Q: How does a nanobody grip a site made of short strands and loops, where tyrosines and hydrophobic side chains mix with glutamines, a lysine and exposed backbone? The target is a Rieske domain-containing protein from Candidatus Marsarchaeota group 2.

Target sequence: MDGYVAVARRSEVKPGFIKPFRYKGKRYVLVEYGGTLYCFDGLCPHEEGPLEFGQMYDKYLYCSYHQAVFDVTSGKPLPGSPTENGLNSHPVSVRDGTVYVML

Starting nanobody: QVQLQESGGGLVQPGGSLRLSCAASGSTSSILLMGWYRQVPGKERELVATIFSGGATDFADSARGRFTISRGNAKNTVYLQMNNLKPEDTAVYYCWSKLRSNLREKTWGQGTQVTVSS

A: It has to cover the nonpolar surfaces while giving polar groups a partner or access to water. All structures and outcomes here come from computation, not laboratory measurement. Residues are numbered sequentially along each chain, not by an antibody scheme.

At the start, L32 and L33 in the binder's CDR1 rest on target Y62 and Y57, respectively. CDR2 meets target K59, Y60, V69, L78 and P79, while CDR3 reaches target F17, Q55, Y57 and Y62. This design is the initial baseline.

Q: The first round is R104->W, in CDR3, where the arginine lies against target F17. What happens?

A: The modelled interface is essentially unchanged, so the baseline stays. Tryptophan also lies against F17, while binder R100 loses a backbone hydrogen bond to target Q55. Any benefit from pairing aromatic rings may be offset by that loss.

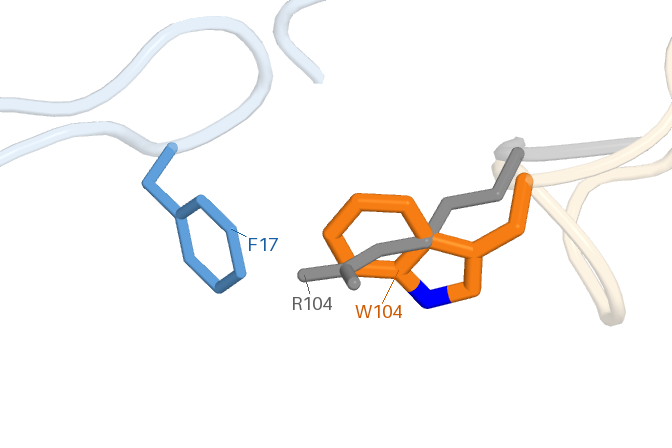
R104->W beside target F17, with the old side chain gray, the new one orange and target residues blue. These views use one predicted model apiece and draw its polar contacts as dashes; the text counts only contacts that most of the models share.

Q: What about F52->Y + R104->Y? Binder F52, in CDR2, sits against target Y60, V69 and L78, and R104 against target F17.

A: The modelled interface deteriorates sharply, and the nanobody has no reliable placement from which to read contacts. An added hydroxyl at 52 could be costly in that hydrophobic patch, but neither replacement is tested alone.

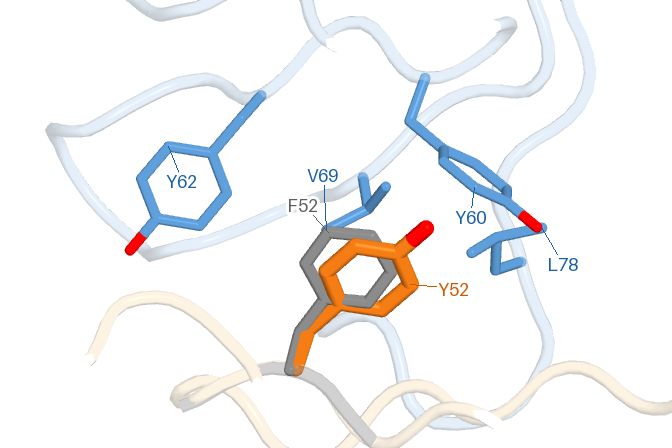
F52->Y, laid onto the earlier design's pose, with target Y60, Y62, V69 and L78.

Q: In CDR3, K98 leans on target Y57. How does K98->L fare?

A: It improves the modelled interface and becomes the baseline. Leucine keeps the contact with Y57, although binder R100 loses its backbone hydrogen bond to target Q55. Leucine probably covers the ring without the cost of drawing a charge partly out of water.

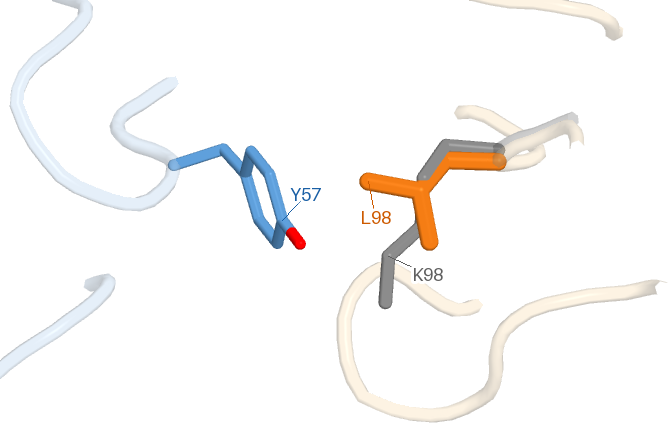
K98->L beside target Y57.

Q: And L103->I, where the CDR3 leucine contacts target Q55?

A: The modelled interface holds about level, and the replacement is not kept. Isoleucine still contacts Q55, and binder R104 gains a hydrogen bond to the backbone of target G16. The two isomers seem to serve similarly here.

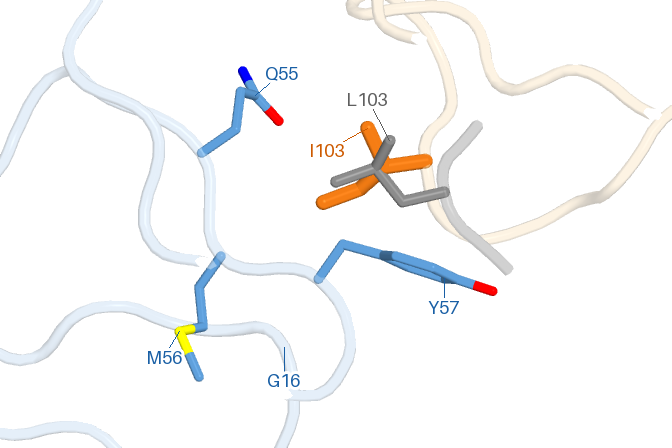
L103->I with target G16, Q55, M56 and Y57.

Q: The next round is T57->F + L103->I. Binder T57, in CDR2, shares a backbone-to-backbone hydrogen bond with target P79, and L103 meets target Q55. What follows?

A: The modelled interface improves, and both replacements enter the baseline. F57 keeps the hydrogen bond and adds packing against P79, while I103 only grazes target G16, Q55, M56 and Y57. Since L103->I alone makes little difference, phenylalanine is the likely source of the gain. Aromatic rings often pair well with proline.

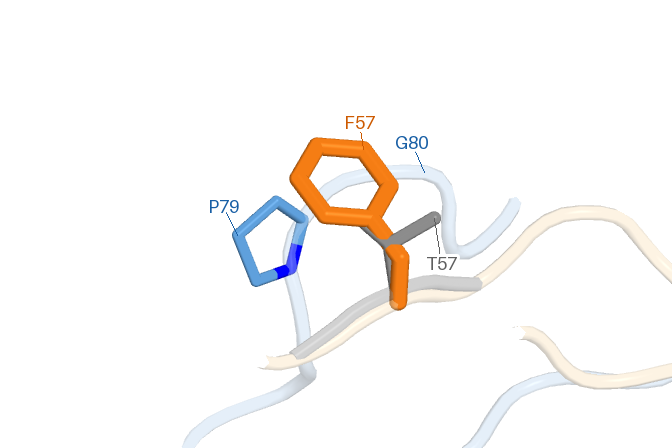
T57->F with target P79 and G80.

Q: What does G55->S + I103->M do? The CDR2 glycine just brushes target P79 and G80, and I103 has those faint contacts with target G16, Q55, M56 and Y57.

A: It makes the modelled interface deteriorate greatly, leaving no dependable binding arrangement. The loop may need the backbone freedom of glycine, but there are no contacts to confirm that, and methionine may contribute.

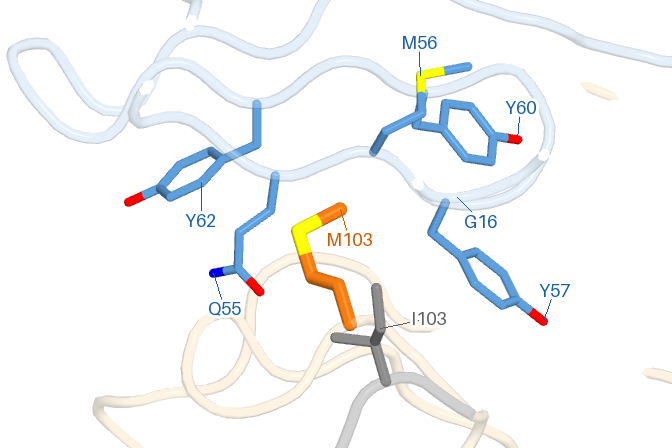
I103->M with target G16, Q55, M56, Y57, Y60 and Y62.

Q: Take F57->T + L98->I. Binder F57 has its packing and hydrogen bond with target P79, and L98 rests on target Y57.

A: Here the modelled interface deteriorates. Threonine retains the backbone bond but gives up the packing on P79. I98 still meets target Y57, and binder I103 gains contact with target Q55. Losing the phenylalanine ring is the likeliest cause, though an effect of isoleucine at 98 cannot be excluded.

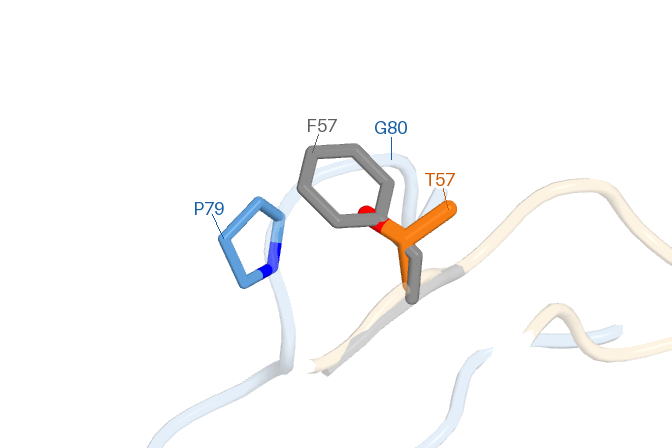
F57->T with target P79 and G80.

Q: In CDR3, W96 and L98 both press on target Y57. What comes of W96->L + L98->V?

A: There is little change in the modelled interface, and the baseline stands. V98 maintains contact with Y57, L96 hardly reaches it, and binder K106 now lies against it. That added contact may compensate for the smaller side chains.

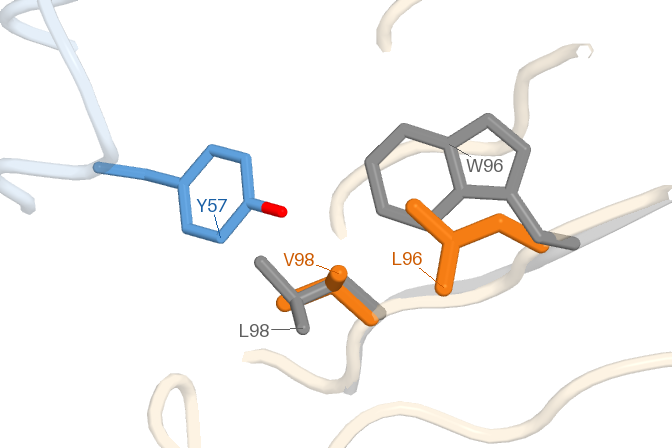
W96->L + L98->V around target Y57.

Q: How about L98->D + R100->K? L98 covers target Y57, while R100, also in CDR3, hydrogen-bonds to target Y62.

A: The modelled interface deteriorates severely. D98 scarcely meets Y57, and K100 loses the bond to Y62 and only skims target Q55, although binder S101 gains a backbone hydrogen bond to Q55. A short, charged aspartate is plausibly a poor cover for an aromatic ring, but this round does not separate the two losses.

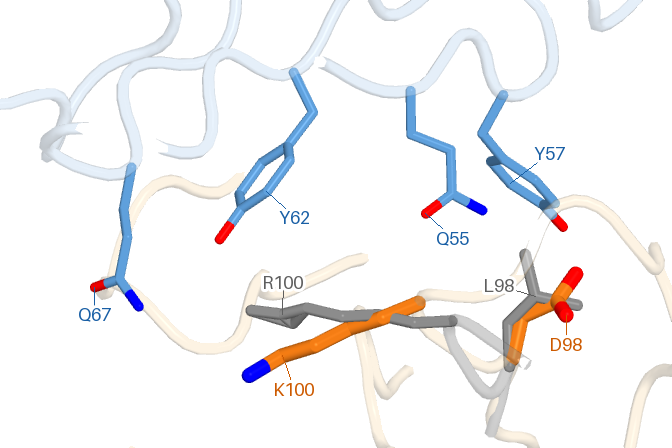
L98->D + R100->K with target Q55, Y57, Y62 and Q67.

Q: Now D58->G + R100->H. In CDR2, D58 forms a salt bridge with target K59, hydrogen-bonds to target Y60, and nestles against Y60 and L78. R100 has its bond to target Y62.

A: The modelled interface deteriorates by a wide margin. Glycine leaves only a trace of contact with L78. H100 rests against Y62 and makes a backbone hydrogen bond to target Q55, which binder I103 also contacts. Removing the aspartate's polar network probably dominates, though the histidine may share responsibility.

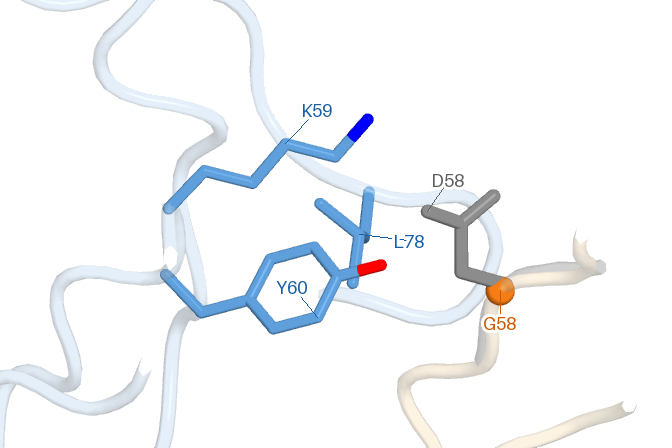
D58->G with target K59, Y60 and L78.

Q: What of S53->Y + D58->M, both in CDR2? S53 lightly touches target Y62 and Q67, and D58 engages target K59, Y60 and L78.

A: With this pair the modelled interface deteriorates. Y53 settles against Q67, but M58 barely reaches Y60, and binder A56 loses contact with target L78. Methionine cannot reproduce the salt bridge and loses the hydrogen bond, which may outweigh whatever the tyrosine adds.

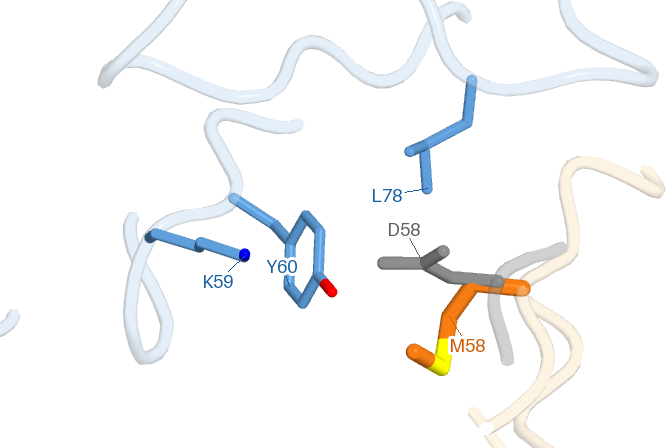
D58->M with target K59, Y60 and L78.

Q: And S53->T + R104->W? S53 grazes target Y62 and Q67, and in this baseline R104 has no consistent target contact.

A: The modelled interface improves, making this the baseline. W104 lies against target F17, while T53 only brushes Q67. Binder A56 gains contact with target S81, and I103 with target G16 and Q55. Aromatic packing is a plausible contributor, but R104->W alone is neutral in the starting design, so the gain may depend on threonine or on the intervening replacements.

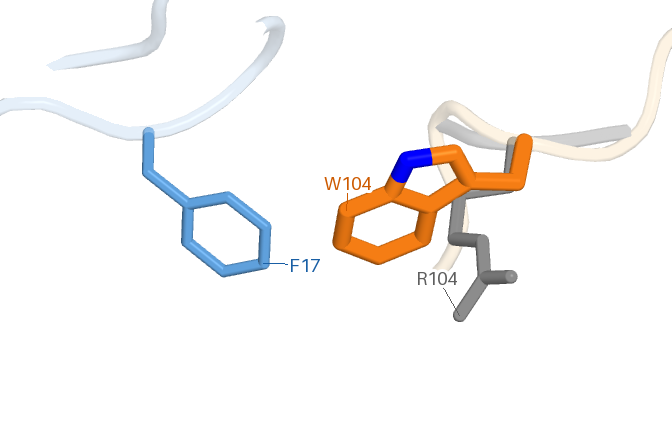
R104->W beside target F17.

Q: Binder G54, in CDR2, makes only glancing contact with target Q67 and G80. What happens with G54->L?

A: The modelled interface deteriorates steeply. Leucine reaches Q67, but binder F57 loses packing it has in this baseline against target G80, and I103 comes away from target Q55. The added bulk may shift how the nanobody sits.

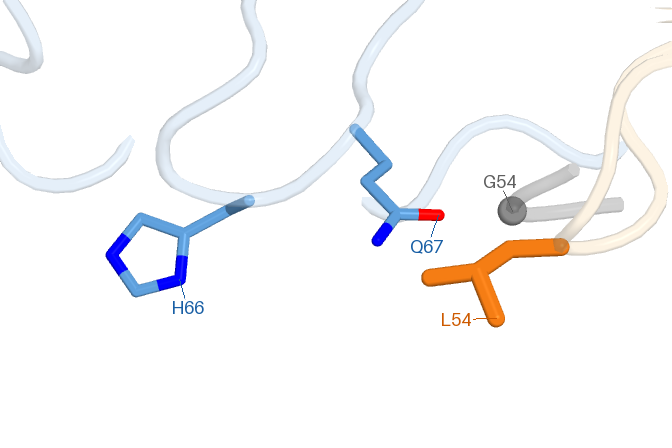
G54->L with target H66 and Q67.

Q: What about G54->P + D58->Y, changing that glycine near target Q67 and G80 along with the aspartate that meets target K59, Y60 and L78?

A: The modelled interface deteriorates drastically, and no trustworthy pose emerges. Proline restricts the backbone, and tyrosine removes the charge that pairs with K59. Either or both could be responsible.

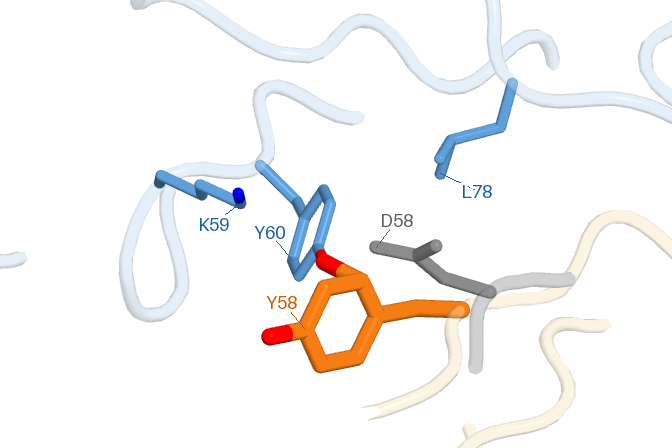
D58->Y with target K59, Y60 and L78.

Q: In CDR2, A56 fits against target V69, L78 and S81. How does A56->I turn out?

A: The modelled interface deteriorates greatly. Isoleucine keeps those neighbors and adds target A68 and G80, while binder W104 reaches target P15 and binder K106 hydrogen-bonds to target Y57. However, binder L33, F57 and I103 lose their packing on target Y57, G80 and G16, respectively. The larger side chain seems to reposition the binder, so new contacts need not mean a better fit.

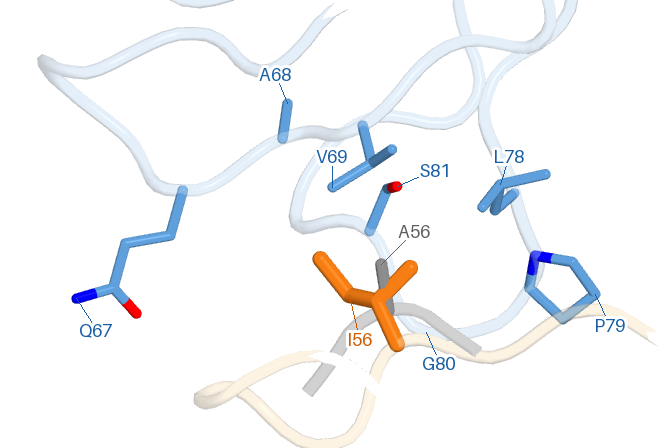
A56->I with target Q67, A68, V69, L78, P79, G80 and S81.

Q: In this baseline, binder R100 rests against target Y62. What does R100->L do?

A: The modelled interface stays much the same, and arginine is retained. Leucine contacts target Q55 instead, and binder I103 loses contact with target G16. The positive charge at 100 appears dispensable, which points more toward positions 98 and 58 in the earlier pairs involving R100.

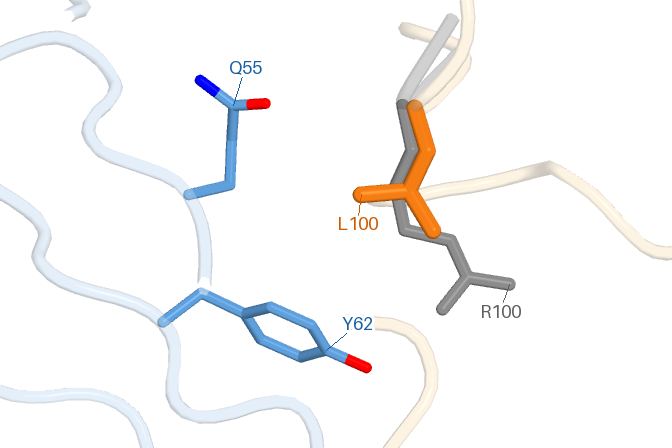
R100->L with target Q55 and Y62.

Q: And G54->A, at the glycine that skims target Q67 and G80?

A: The modelled interface deteriorates, though less than with leucine. Alanine contacts Q67, while binder A56 loses target S81. Every variant that replaces this glycine fares worse, suggesting either very little room or a backbone shape that suits glycine.

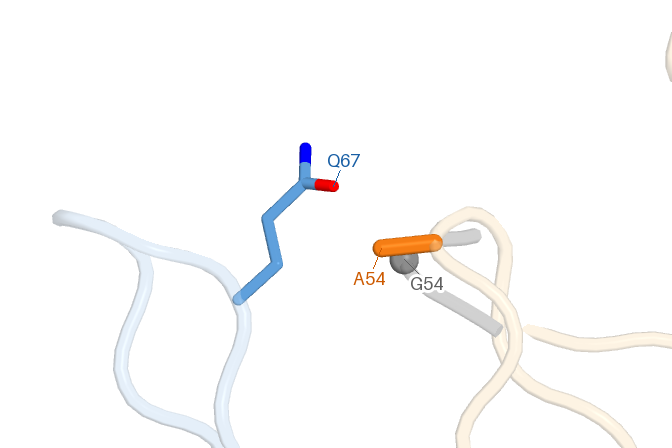
G54->A beside target Q67.

Q: Which design is best overall?

A: The one carrying S53->T + T57->F + K98->L + L103->I + R104->W. Its modelled interface improves greatly over the start and is predicted with confidence.

Final nanobody: QVQLQESGGGLVQPGGSLRLSCAASGSTSSILLMGWYRQVPGKERELVATIFTGGAFDFADSARGRFTISRGNAKNTVYLQMNNLKPEDTAVYYCWSLLRSNIWEKTWGQGTQVTVSS

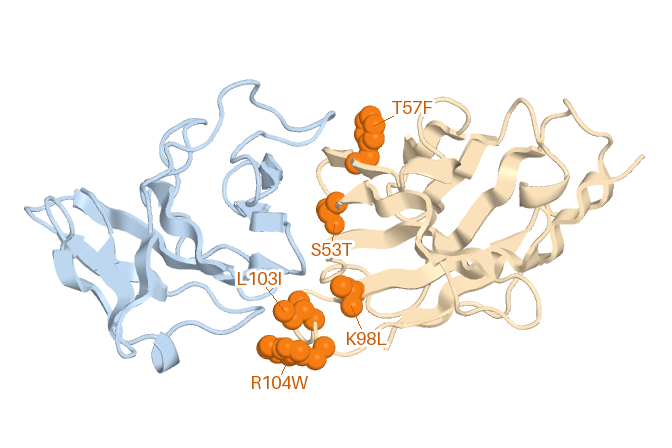
The whole final complex, with the target pale blue, the binder pale orange and side chains that differ from the start as orange spheres.

Q: What does this target want from a binder?

A: In CDR2, the predictions favor an aspartate at 58 to pair with target K59 and Y60, and a phenylalanine at 57 to cover target P79 and G80 while its backbone bonds to P79. Binder F52 and a small A56 cover the hydrophobic patch at target V69 and L78, with glycine preferred at 54.

In CDR3, they favor a nonpolar side chain such as leucine at 98, joining binder L33 and W96 around target Y57. Binder L32 and R100 meet target Y62, I103 meets target G16 and Q55, and W104 meets target F17. Positions 96, 100 and 103 show some latitude, and the benefit of W104 appears only together with T53.

The predictions argue against enlarging 54 or putting a bulky residue at 56. Less directly, because the evidence comes from paired replacements, they also argue against removing the aspartate at 58, placing one at 98, adding a hydroxyl at 52 or giving up glycine at 55.